# Sequence variants of a minibinder for the ATP synthase gamma chain

A leucine sits in a glycine-rich loop of the ATP synthase gamma chain, a greasy side chain with an arginine close by. That loop and the neighbouring helices formed the site for a 65-residue minibinder, which faced them with its strands and loops.

Target sequence: MAGAKEIRSKIASVQNTQKITKAMEMVAASKMRKSQDRMAASRPYAETMRKVIGHLAHGNLEYKHPYLEDRDVKRVGYLVVSTDRGLCGGLNINLFKKLLAEMKTWTDKGVQCDLAMIGSKGVSFFNSVGGNVVAQVTGMGDNPSLSELIGPVKVMLQAYDEGRLDKLYIVSNKFINTMSQVPTISQLLPLPASDDDDLKHKSWDYLYEPDPKALLDTLLRRYVESQVYQGVVENLASEQAARMVAMKAATDNGGSLIKELQLVYNKARQASITQELTEIVSGAAAV

Starting binder sequence: KGEMKVEISKNPKTGKLRVKVNAYPEDPDDKDEFEVEQDGDIVTFTESDGDEYEVDLKKDEVKKL

This is the structural model for those sequences.
């Protein structure tokens, strides 16, 4: 049992640690809000592109863009979004476990899997366990730009164009709220059907492009890039939410430890006072 | 207590605190390291990527430096 002075020193140390973890929680909250704002800002652009894509695809029934049609599946690609930094709980490892399970179902069928890594935790993990990593980008920080993502996306799109991939997915943690982030694998190519895929959008008075096939191709590529960007920014919000929870838990655990130490201190101090009084009384009686 | 591990040491060159944190024991890679300077209710820290922040715990304010 440590003495009363050592217990008090430990309490002060825990209190100082609480200030640090509280500060870290506050920074994570600020970053989370910024990522949520970027998510919201980019959504209307992506939604508009998806509507124009649907219009152009239905307006040219003879043209079957390769991104819109199913393929016999021999090889699939995964754009894997992870964090560059830790302190986000199970965010990365739970995502990787989900991905490994899905990859196993493909490889059991003889289908090969290629990986493109966004974020250093994914790079480290798949270097350790193995995987065919064909592209990577790390260190984009708290405000990733679309230009930083073009490289890994281009690698995957070029492979798809050349017939070296038959499906393309994005793998990221979906942000639900501060307390809930969900590992998610979503198909990027072939482009999934949308609830807004109406056959008749006849109000496109400004559709005058001299080459609507080239426009469709450009829009499909930009749309895939926008979906990757949204996934990355959403994963950043998820990262900061998980970090907030971890730091709050650390602060609260420190508070509980302080209460336990205060009880030990009070008992030690009370026992010392009682023993001293008893010794004084016993000594007086002996004399 | 959770199994969170916090290690604090002192950078002998700058005098700032080095804080190493691991908050998720099932993933030993779920860790990070910070340099921290604390002056009362003002906490200034540098993240592993070099970004610096100042937190005023009394005012509940966060500022990127």
């Amino acid at each position: 049992m440590a003495g009363a002075k050592e217990i008090r020193s430990k309490i002060a140390s825990v209190q100082n640690t609480q200030k640090i973890t509280k500060a870290m929680e506050m920074v994570a909250a600020s970053k989370m809000r910024k990522s949520q704002d970027r998510m919201a800002a980019s959504r209307p652009y992506a939604e508009t592109m998806r509507k124009v894509i649907g219009h152009l695809a239905h307006g040219n029934l003879e043209y079957k863009h390769p991104y819109l049609e199913d393929r016999d599946v021999k090889r699939v690609g995964y754009l894997v979004v992870s964090t560059d930094r830790g302190l986000c709980g199970g965010l990365n490892i739970n995502l990787f476990k989900k991905l490994l399970a899905e990859m196993k179902t493909w490889t059991d069928k003889g289908v090969q899997c290629d990986l493109a890594m966004i974020g250093s935790k994914g790079v480290s993990f798949f270097n350790s366990v193995g995987g065919n990593v064909v592209a990577q980008v790390t260190g984009m920080g708290d405000n990733p730009s679309l230009s930083e993502l073009i490289g890994p996306v281009k690698v995957m799109l070029q492979a798809y164009d050349e017939g070296r991939l038959d499906k393309l997915y994005i793998v990221s943690n979906k942000f639900i709220n501060t307390m809930s982030q969900v590992p998610t694998i979503s198909q990027l190519l072939p482009l999934p059907a949308s609830d807004d895929d109406d056959l008749k959008h006849k109000s496109w008075d400004y559709l005058y492009e001299p080459d609507p096939k080239a426009l469709l191709d450009t829009l499909l590529r930009r749309y895939v890039e926008s979906q990757v960007y949204q996934g990355v920014v959403e994963n950043l919000a998820s990262e900061q939410a998980a970090r907030m929870v971890a730091m709050k838990a650390a602060t609260d655990n420190g508070g509980s430890l302080i209460k336990e130490l205060q009880l030990v201190y009070n008992k030690a101090r009370q026992a010392s006072i009682t023993q001293e009084l008893t010794e004084i009384v016993s000594g007086a009686a002996a004399v | 207590k959770g199994e969170m591990k916090v290690e604090i040491s002192k950078n002998p060159k700058t005098g700032k605190l080095r804080v190493k944190v691991n908050a998720y024991p099932e993933d030993p890679d779920d860790k990070d390291e910070f340099e921290v300077e604390q002056d009362g209710d003002i906490v200034t820290f540098t993240e592993s990527d070099g970004d610096e922040y100042e937190v005023d715990l009394k005012k509940d304010e966060v500022k990127k430096l």

All structures and binding effects here were computed rather than measured, and may be mistaken. Each mutant was compared with the parent sequence, meaning the best design up to that point.

## Asparagine in place of Tyr24

With asparagine in place of Tyr24, the binder was predicted to bind about as before. This loop tyrosine had rested against the target's Gly89 and Gly90, whereas the smaller asparagine found no steady partner. The lost contacts did not explain the tie, and tyrosine stayed.

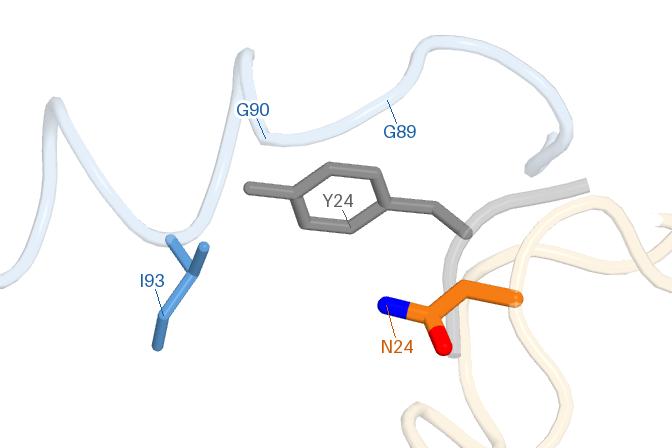
Asparagine in place of Tyr24 near target Gly89, Gly90 and Ile93, with the old side chain gray, the new one orange and target residues blue. Each close-up shows one of several predicted models, with close polar atoms joined by dashes; a bond that most other predictions lack is treated as absent in the text.

## Threonine in place of Asp30, leucine in place of Asp60

The predicted outcome of threonine in place of Asp30 and leucine in place of Asp60 was a loss of binding. Asp30, in a binder loop, had hydrogen-bonded to the backbone of target Leu87, Cys88 and Gly89, while Asp60, on strand 6, only grazed target Met26. The mutant could not be placed on the target with confidence, so its contacts were unknown. Neither substitution was kept.

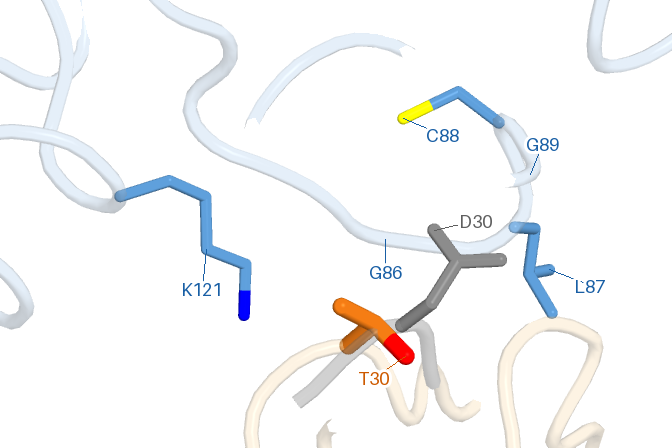
Threonine in place of Asp30, with target Gly86 to Gly89 and Lys121.

## Leucine in place of Gln38

Leucine in place of Gln38 seemed to help binding in the model. On strand 3, glutamine had hydrogen-bonded to target Asn16 and touched Lys19. Leucine simply leaned on Asn16, while the binder's Gly40 backbone and Val43 took up contact with Lys19, so the benefit may have come through its neighbours. Leu38 joined the parent sequence.

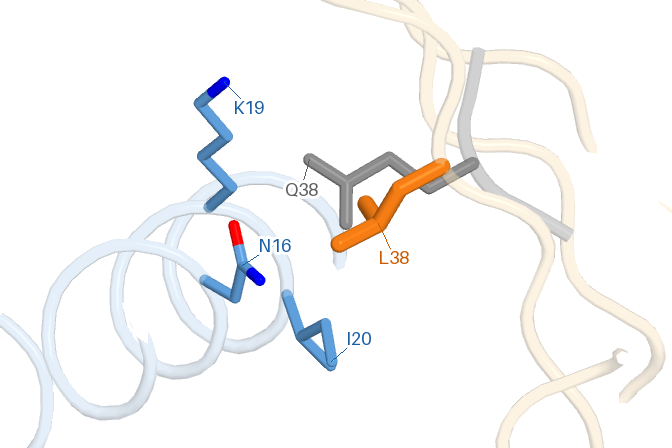
Leucine in place of Gln38, with target Asn16, Lys19 and Ile20.

## Methionine in place of Val21, glutamate in place of Lys31

In predicted binding, methionine in place of Val21 and glutamate in place of the binder's Lys31 made this mutant superior to the parent sequence. From strand 2, valine had reached only target Leu87, but the longer, flexible methionine also reached Thr21 and Met24. On strand 3, Glu31 made a backbone hydrogen bond to target Gly86, which lysine had merely brushed. Fuller hydrophobic packing was a plausible cause, though neither substitution was tested alone. Both were carried forward.

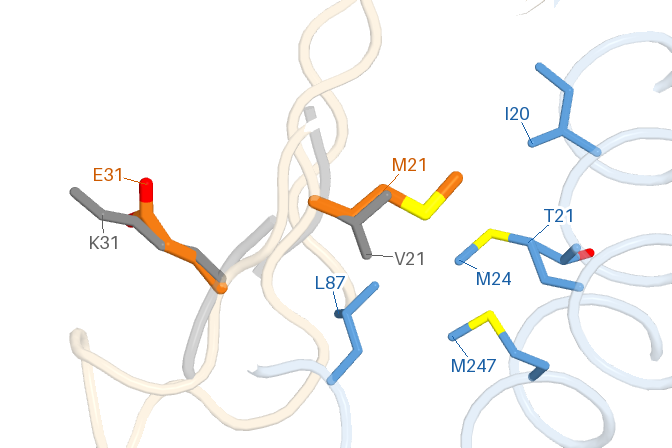
Methionine in place of Val21 and glutamate in place of Lys31, with target Thr21, Met24 and Leu87.

## Isoleucine in place of Phe45

Given isoleucine in place of Phe45, the binder was expected to bind more readily. This strand 4 position kept its contacts with target Ala23 and Met24 and gave up Val27. A smaller hydrophobe may have fitted the helix more comfortably, although the contacts alone did not explain the gain. Ile45 was kept.

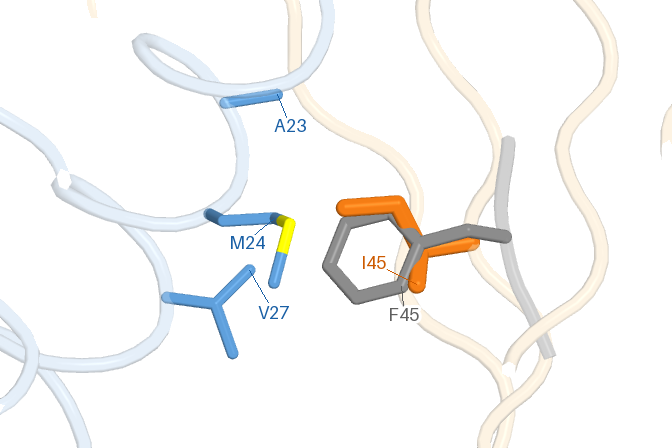
Isoleucine in place of Phe45, with target Ala23, Met24 and Val27.

## Glutamate in place of Leu38

The computed result of glutamate in place of Leu38 was no real change in binding. Where leucine had lain against target Asn16, glutamate hydrogen-bonded to it and formed a salt bridge with Lys19. Charge pairing apparently served about as well as packing, and Leu38 remained.

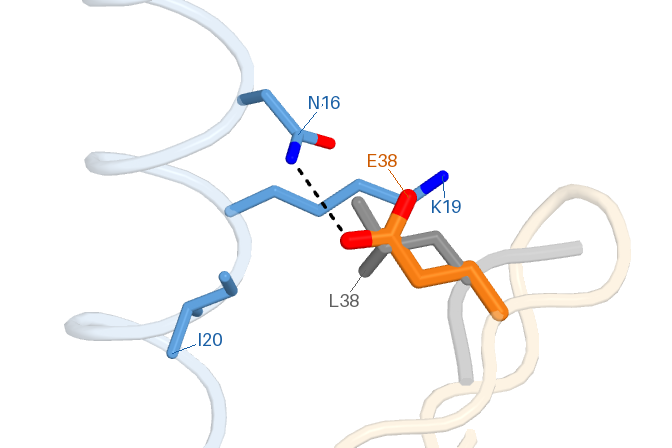
Glutamate in place of Leu38, with target Asn16, Lys19 and Ile20.

## Arginine in place of Glu61

Arginine in place of Glu61 looked neutral for predicted binding. Both side chains only skimmed target Met26 from strand 6, probably leaving the reversed charge little to act on. The parent sequence stood.

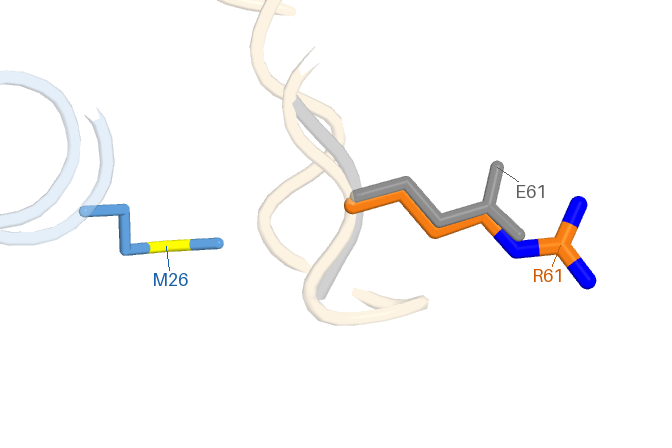
Arginine in place of Glu61, with target Met26.

## Isoleucine in place of Asp32

For modelled binding, isoleucine in place of Asp32 put the mutant on par with the parent sequence. This strand 3 position still touched target Arg85 and Leu87 but lost its salt bridge to Arg85. The binder's Asp49 paired with that arginine instead, perhaps offsetting the loss. The substitution was not kept.

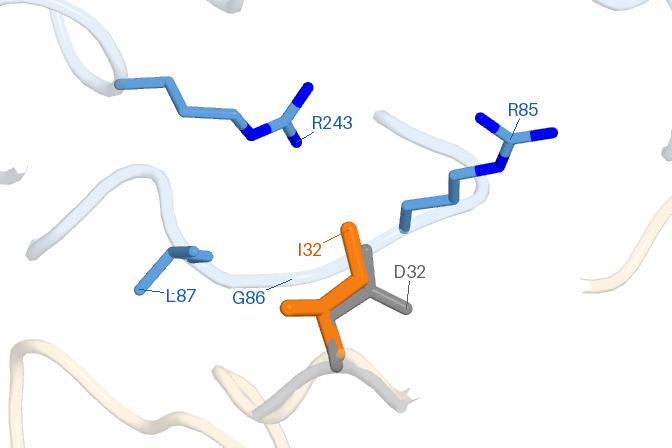
Isoleucine in place of Asp32, with target Arg85, Gly86, Leu87 and Arg243.

## Tryptophan in place of Phe34, threonine in place of Val62

With tryptophan in place of Phe34 and threonine in place of Val62, the binder was predicted to bind less readily. The larger ring on strand 3 kept target Met24 but traded Ile20 for Leu87. On strand 6, threonine kept target Val27 and lost Met26. Either the extra bulk or a hydroxyl on a greasy patch could have been responsible, and both were dropped.

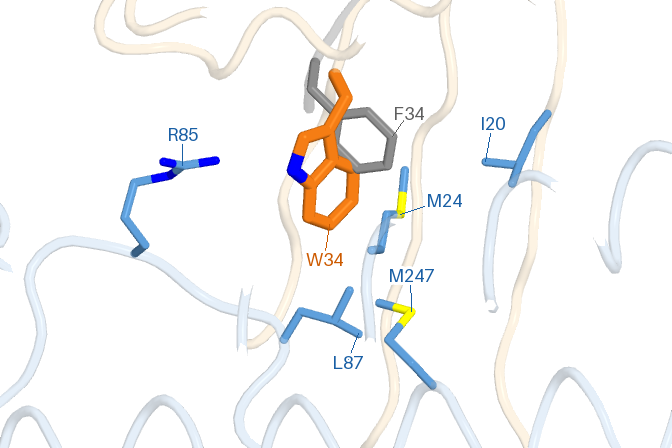
Tryptophan in place of Phe34, with target Ile20, Met24 and Leu87.

## Lysine in place of Glu47

Lysine in place of Glu47 brought no real change in computed binding. The strand 4 glutamate had formed salt bridges with the target's Lys31 and Arg85, but also sat near the negative Asp142. Lysine lost those bridges and put its positive charge near the target's Lys31. Relief near Asp142 may have compensated, as may a new hydrogen bond from binder Tyr53 to that target lysine. Glu47 stayed.

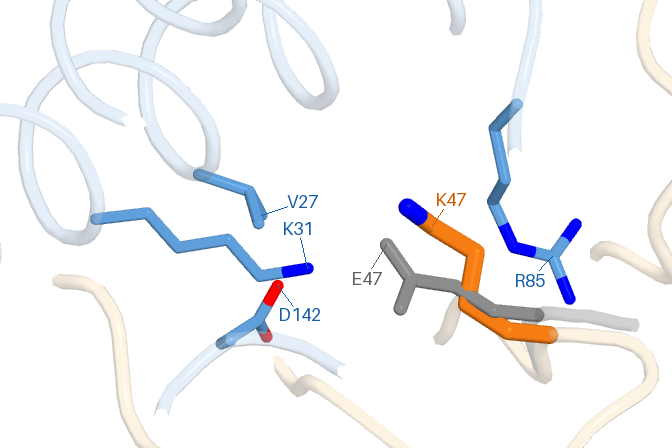
Lysine in place of Glu47, with target Lys31, Arg85 and Asp142.

## Glutamine in place of Glu31, tyrosine in place of Gly40

Glutamine in place of Glu31 with tyrosine in place of Gly40 seemed binding-neutral in the model. Gln31 made a backbone hydrogen bond to target Gly86, which glutamate only brushed in this parent sequence. In its loop, Tyr40 kept glycine's backbone bond to target Lys19. Such bonds need no particular side chain, which may explain the tie. Neither substitution was retained.

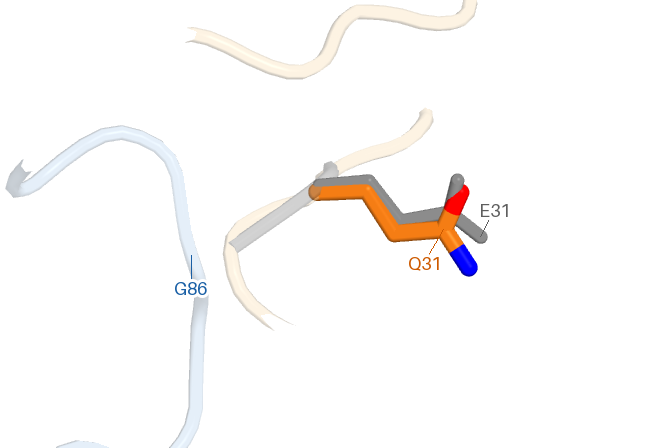
Glutamine in place of Glu31, with target Gly86.

## Glycine in place of Lys1, leucine in place of Asp32

In expected binding, glycine in place of Lys1 and leucine in place of Asp32 lifted the mutant above the parent sequence. Position 1 had no steady target contact before or after. Leu32 lay against target Arg85 and Leu87, binder Asp49 took over the salt bridge, and binder Met21 traded target Met24 for Met247. Isoleucine had made similar contacts without a gain, so leucine's shape may have mattered, but a role for Gly1 could not be excluded. Both were carried forward.

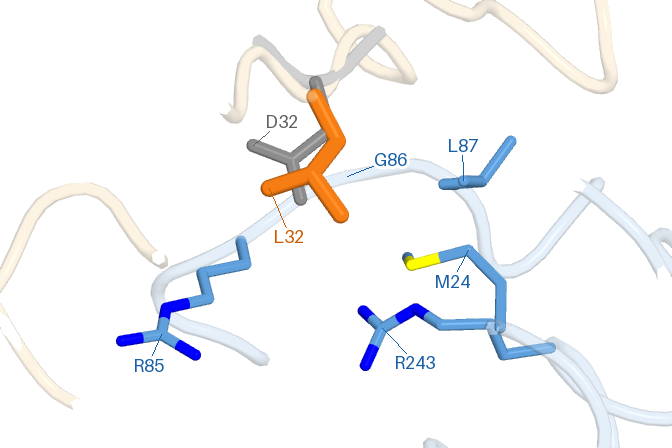
Leucine in place of Asp32, with target Arg85, Gly86 and Leu87.

## Threonine in place of Glu31, valine in place of Ile45

Carrying threonine in place of Glu31 and valine in place of Ile45, the binder was predicted to bind much as before. Thr31 turned a glancing contact with target Gly86 into a backbone hydrogen bond, while the shorter valine held target Met24 but lost Ala23. The effects may have been small or may have cancelled, and the parent sequence was unchanged.

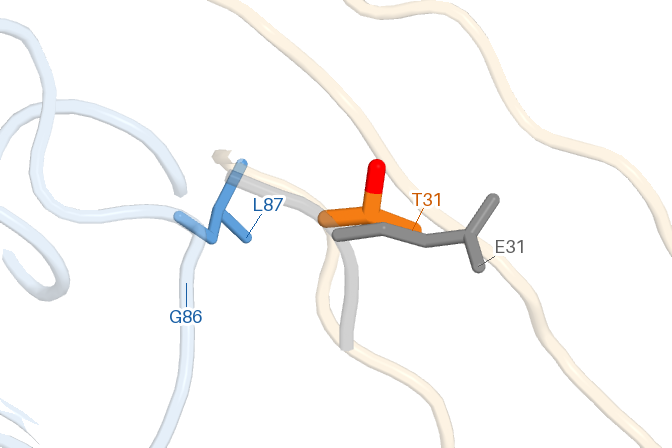
Threonine in place of Glu31, with target Gly86 and Leu87.

## Glycine in place of Asp30, alanine in place of Asp49

The modelled outcome of glycine in place of Asp30 and alanine in place of Asp49 was weaker binding. Glycine lost the hydrogen bonds to the target's Leu87 to Gly89 backbone, and alanine, in another binder loop, lost the salt bridge to target Arg85. Binder Tyr24 also left target Gly89 and Gly90. Either missing carboxylate could have contributed, and both aspartates stayed.

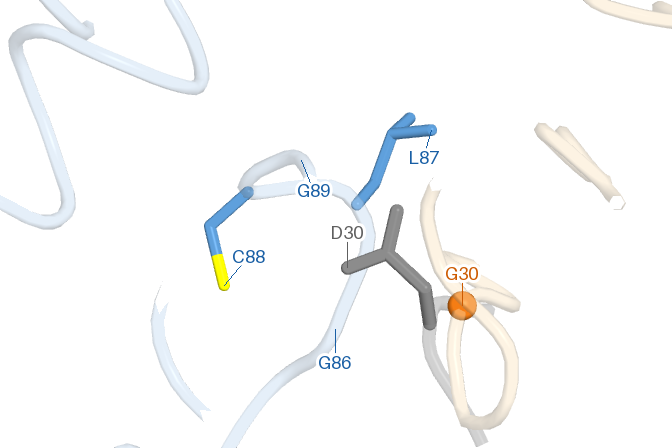
Glycine in place of Asp30, with target Gly86 to Gly89.

## Glutamine in place of Asp29

Glutamine in place of Asp29 appeared to leave predicted binding alone. This loop position kept its backbone hydrogen bond to target Lys121, and glutamine's added contact with that lysine apparently counted for little. Asp29 remained.

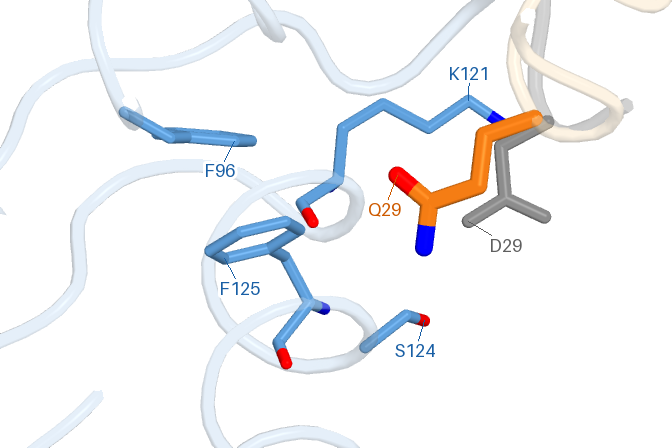
Glutamine in place of Asp29, with target Phe96, Lys121, Ser124 and Phe125.

## Threonine in place of Asp30

In computed binding, threonine in place of Asp30, this time alone, left the mutant inferior to the parent sequence. The backbone-to-backbone bond with target Leu87 survived, but the side-chain bonds to Leu87, Cys88 and Gly89 vanished, and binder Tyr24 slipped off the target's glycines. A carboxylate can accept hydrogen bonds from several backbone amides at once, which threonine presumably could not match. Asp30 was kept.

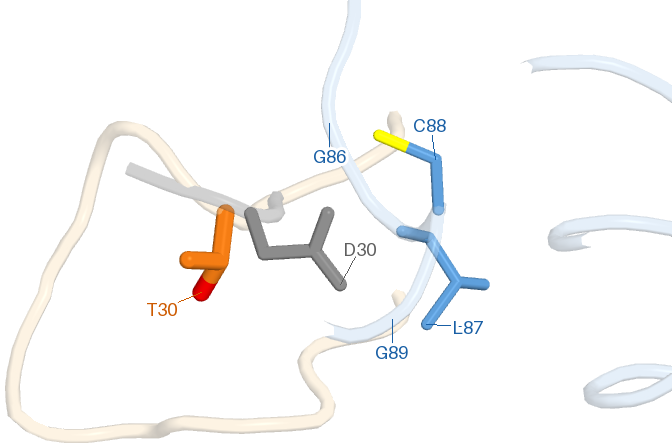
Threonine in place of Asp30, with target Gly86, Leu87, Cys88 and Gly89.

## What this target wants from a binder

The best design carried Gly1, Met21, Glu31, Leu32, Leu38 and Ile45. It was predicted to bind far better than the start, with a confidently modelled interface.

Final binder sequence: GGEMKVEISKNPKTGKLRVKMNAYPEDPDDELEFEVELDGDIVTITESDGDEYEVDLKKDEVKKL

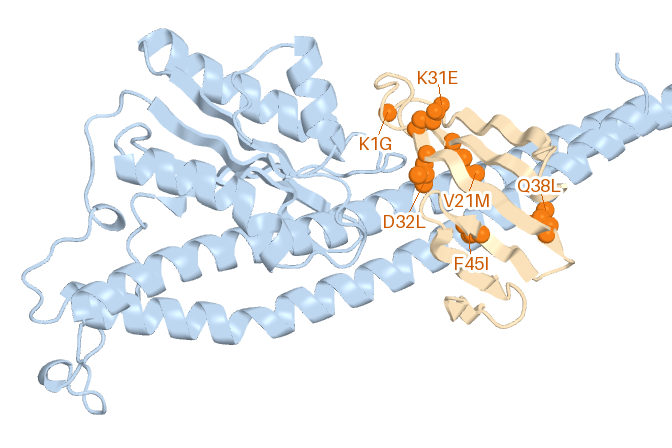
The final complex, with the target pale blue, the binder pale orange and side chains that differ from the start as orange spheres.

At the target's glycine-rich loop, the predictions favored aspartate at binder position 30 to hydrogen-bond with the backbone. Around target Leu87 they favored methionine at 21 and leucine at 32, although each arrived with another substitution. The binder's acidic Glu47 and Asp49 paired with target Arg85, but Glu47 was replaceable.

Along the target helix from Asn16 to Val27, the favored binder face was hydrophobic and included Phe34 and Val62. An aliphatic side chain suited position 45 better than phenylalanine, and either leucine or glutamate served at 38. Binder positions 24, 29, 31, 40 and 61 tolerated the alternatives tried.

The predictions argued against combining tryptophan at 34 with threonine at 62, and most consistently against giving up the carboxylate of Asp30.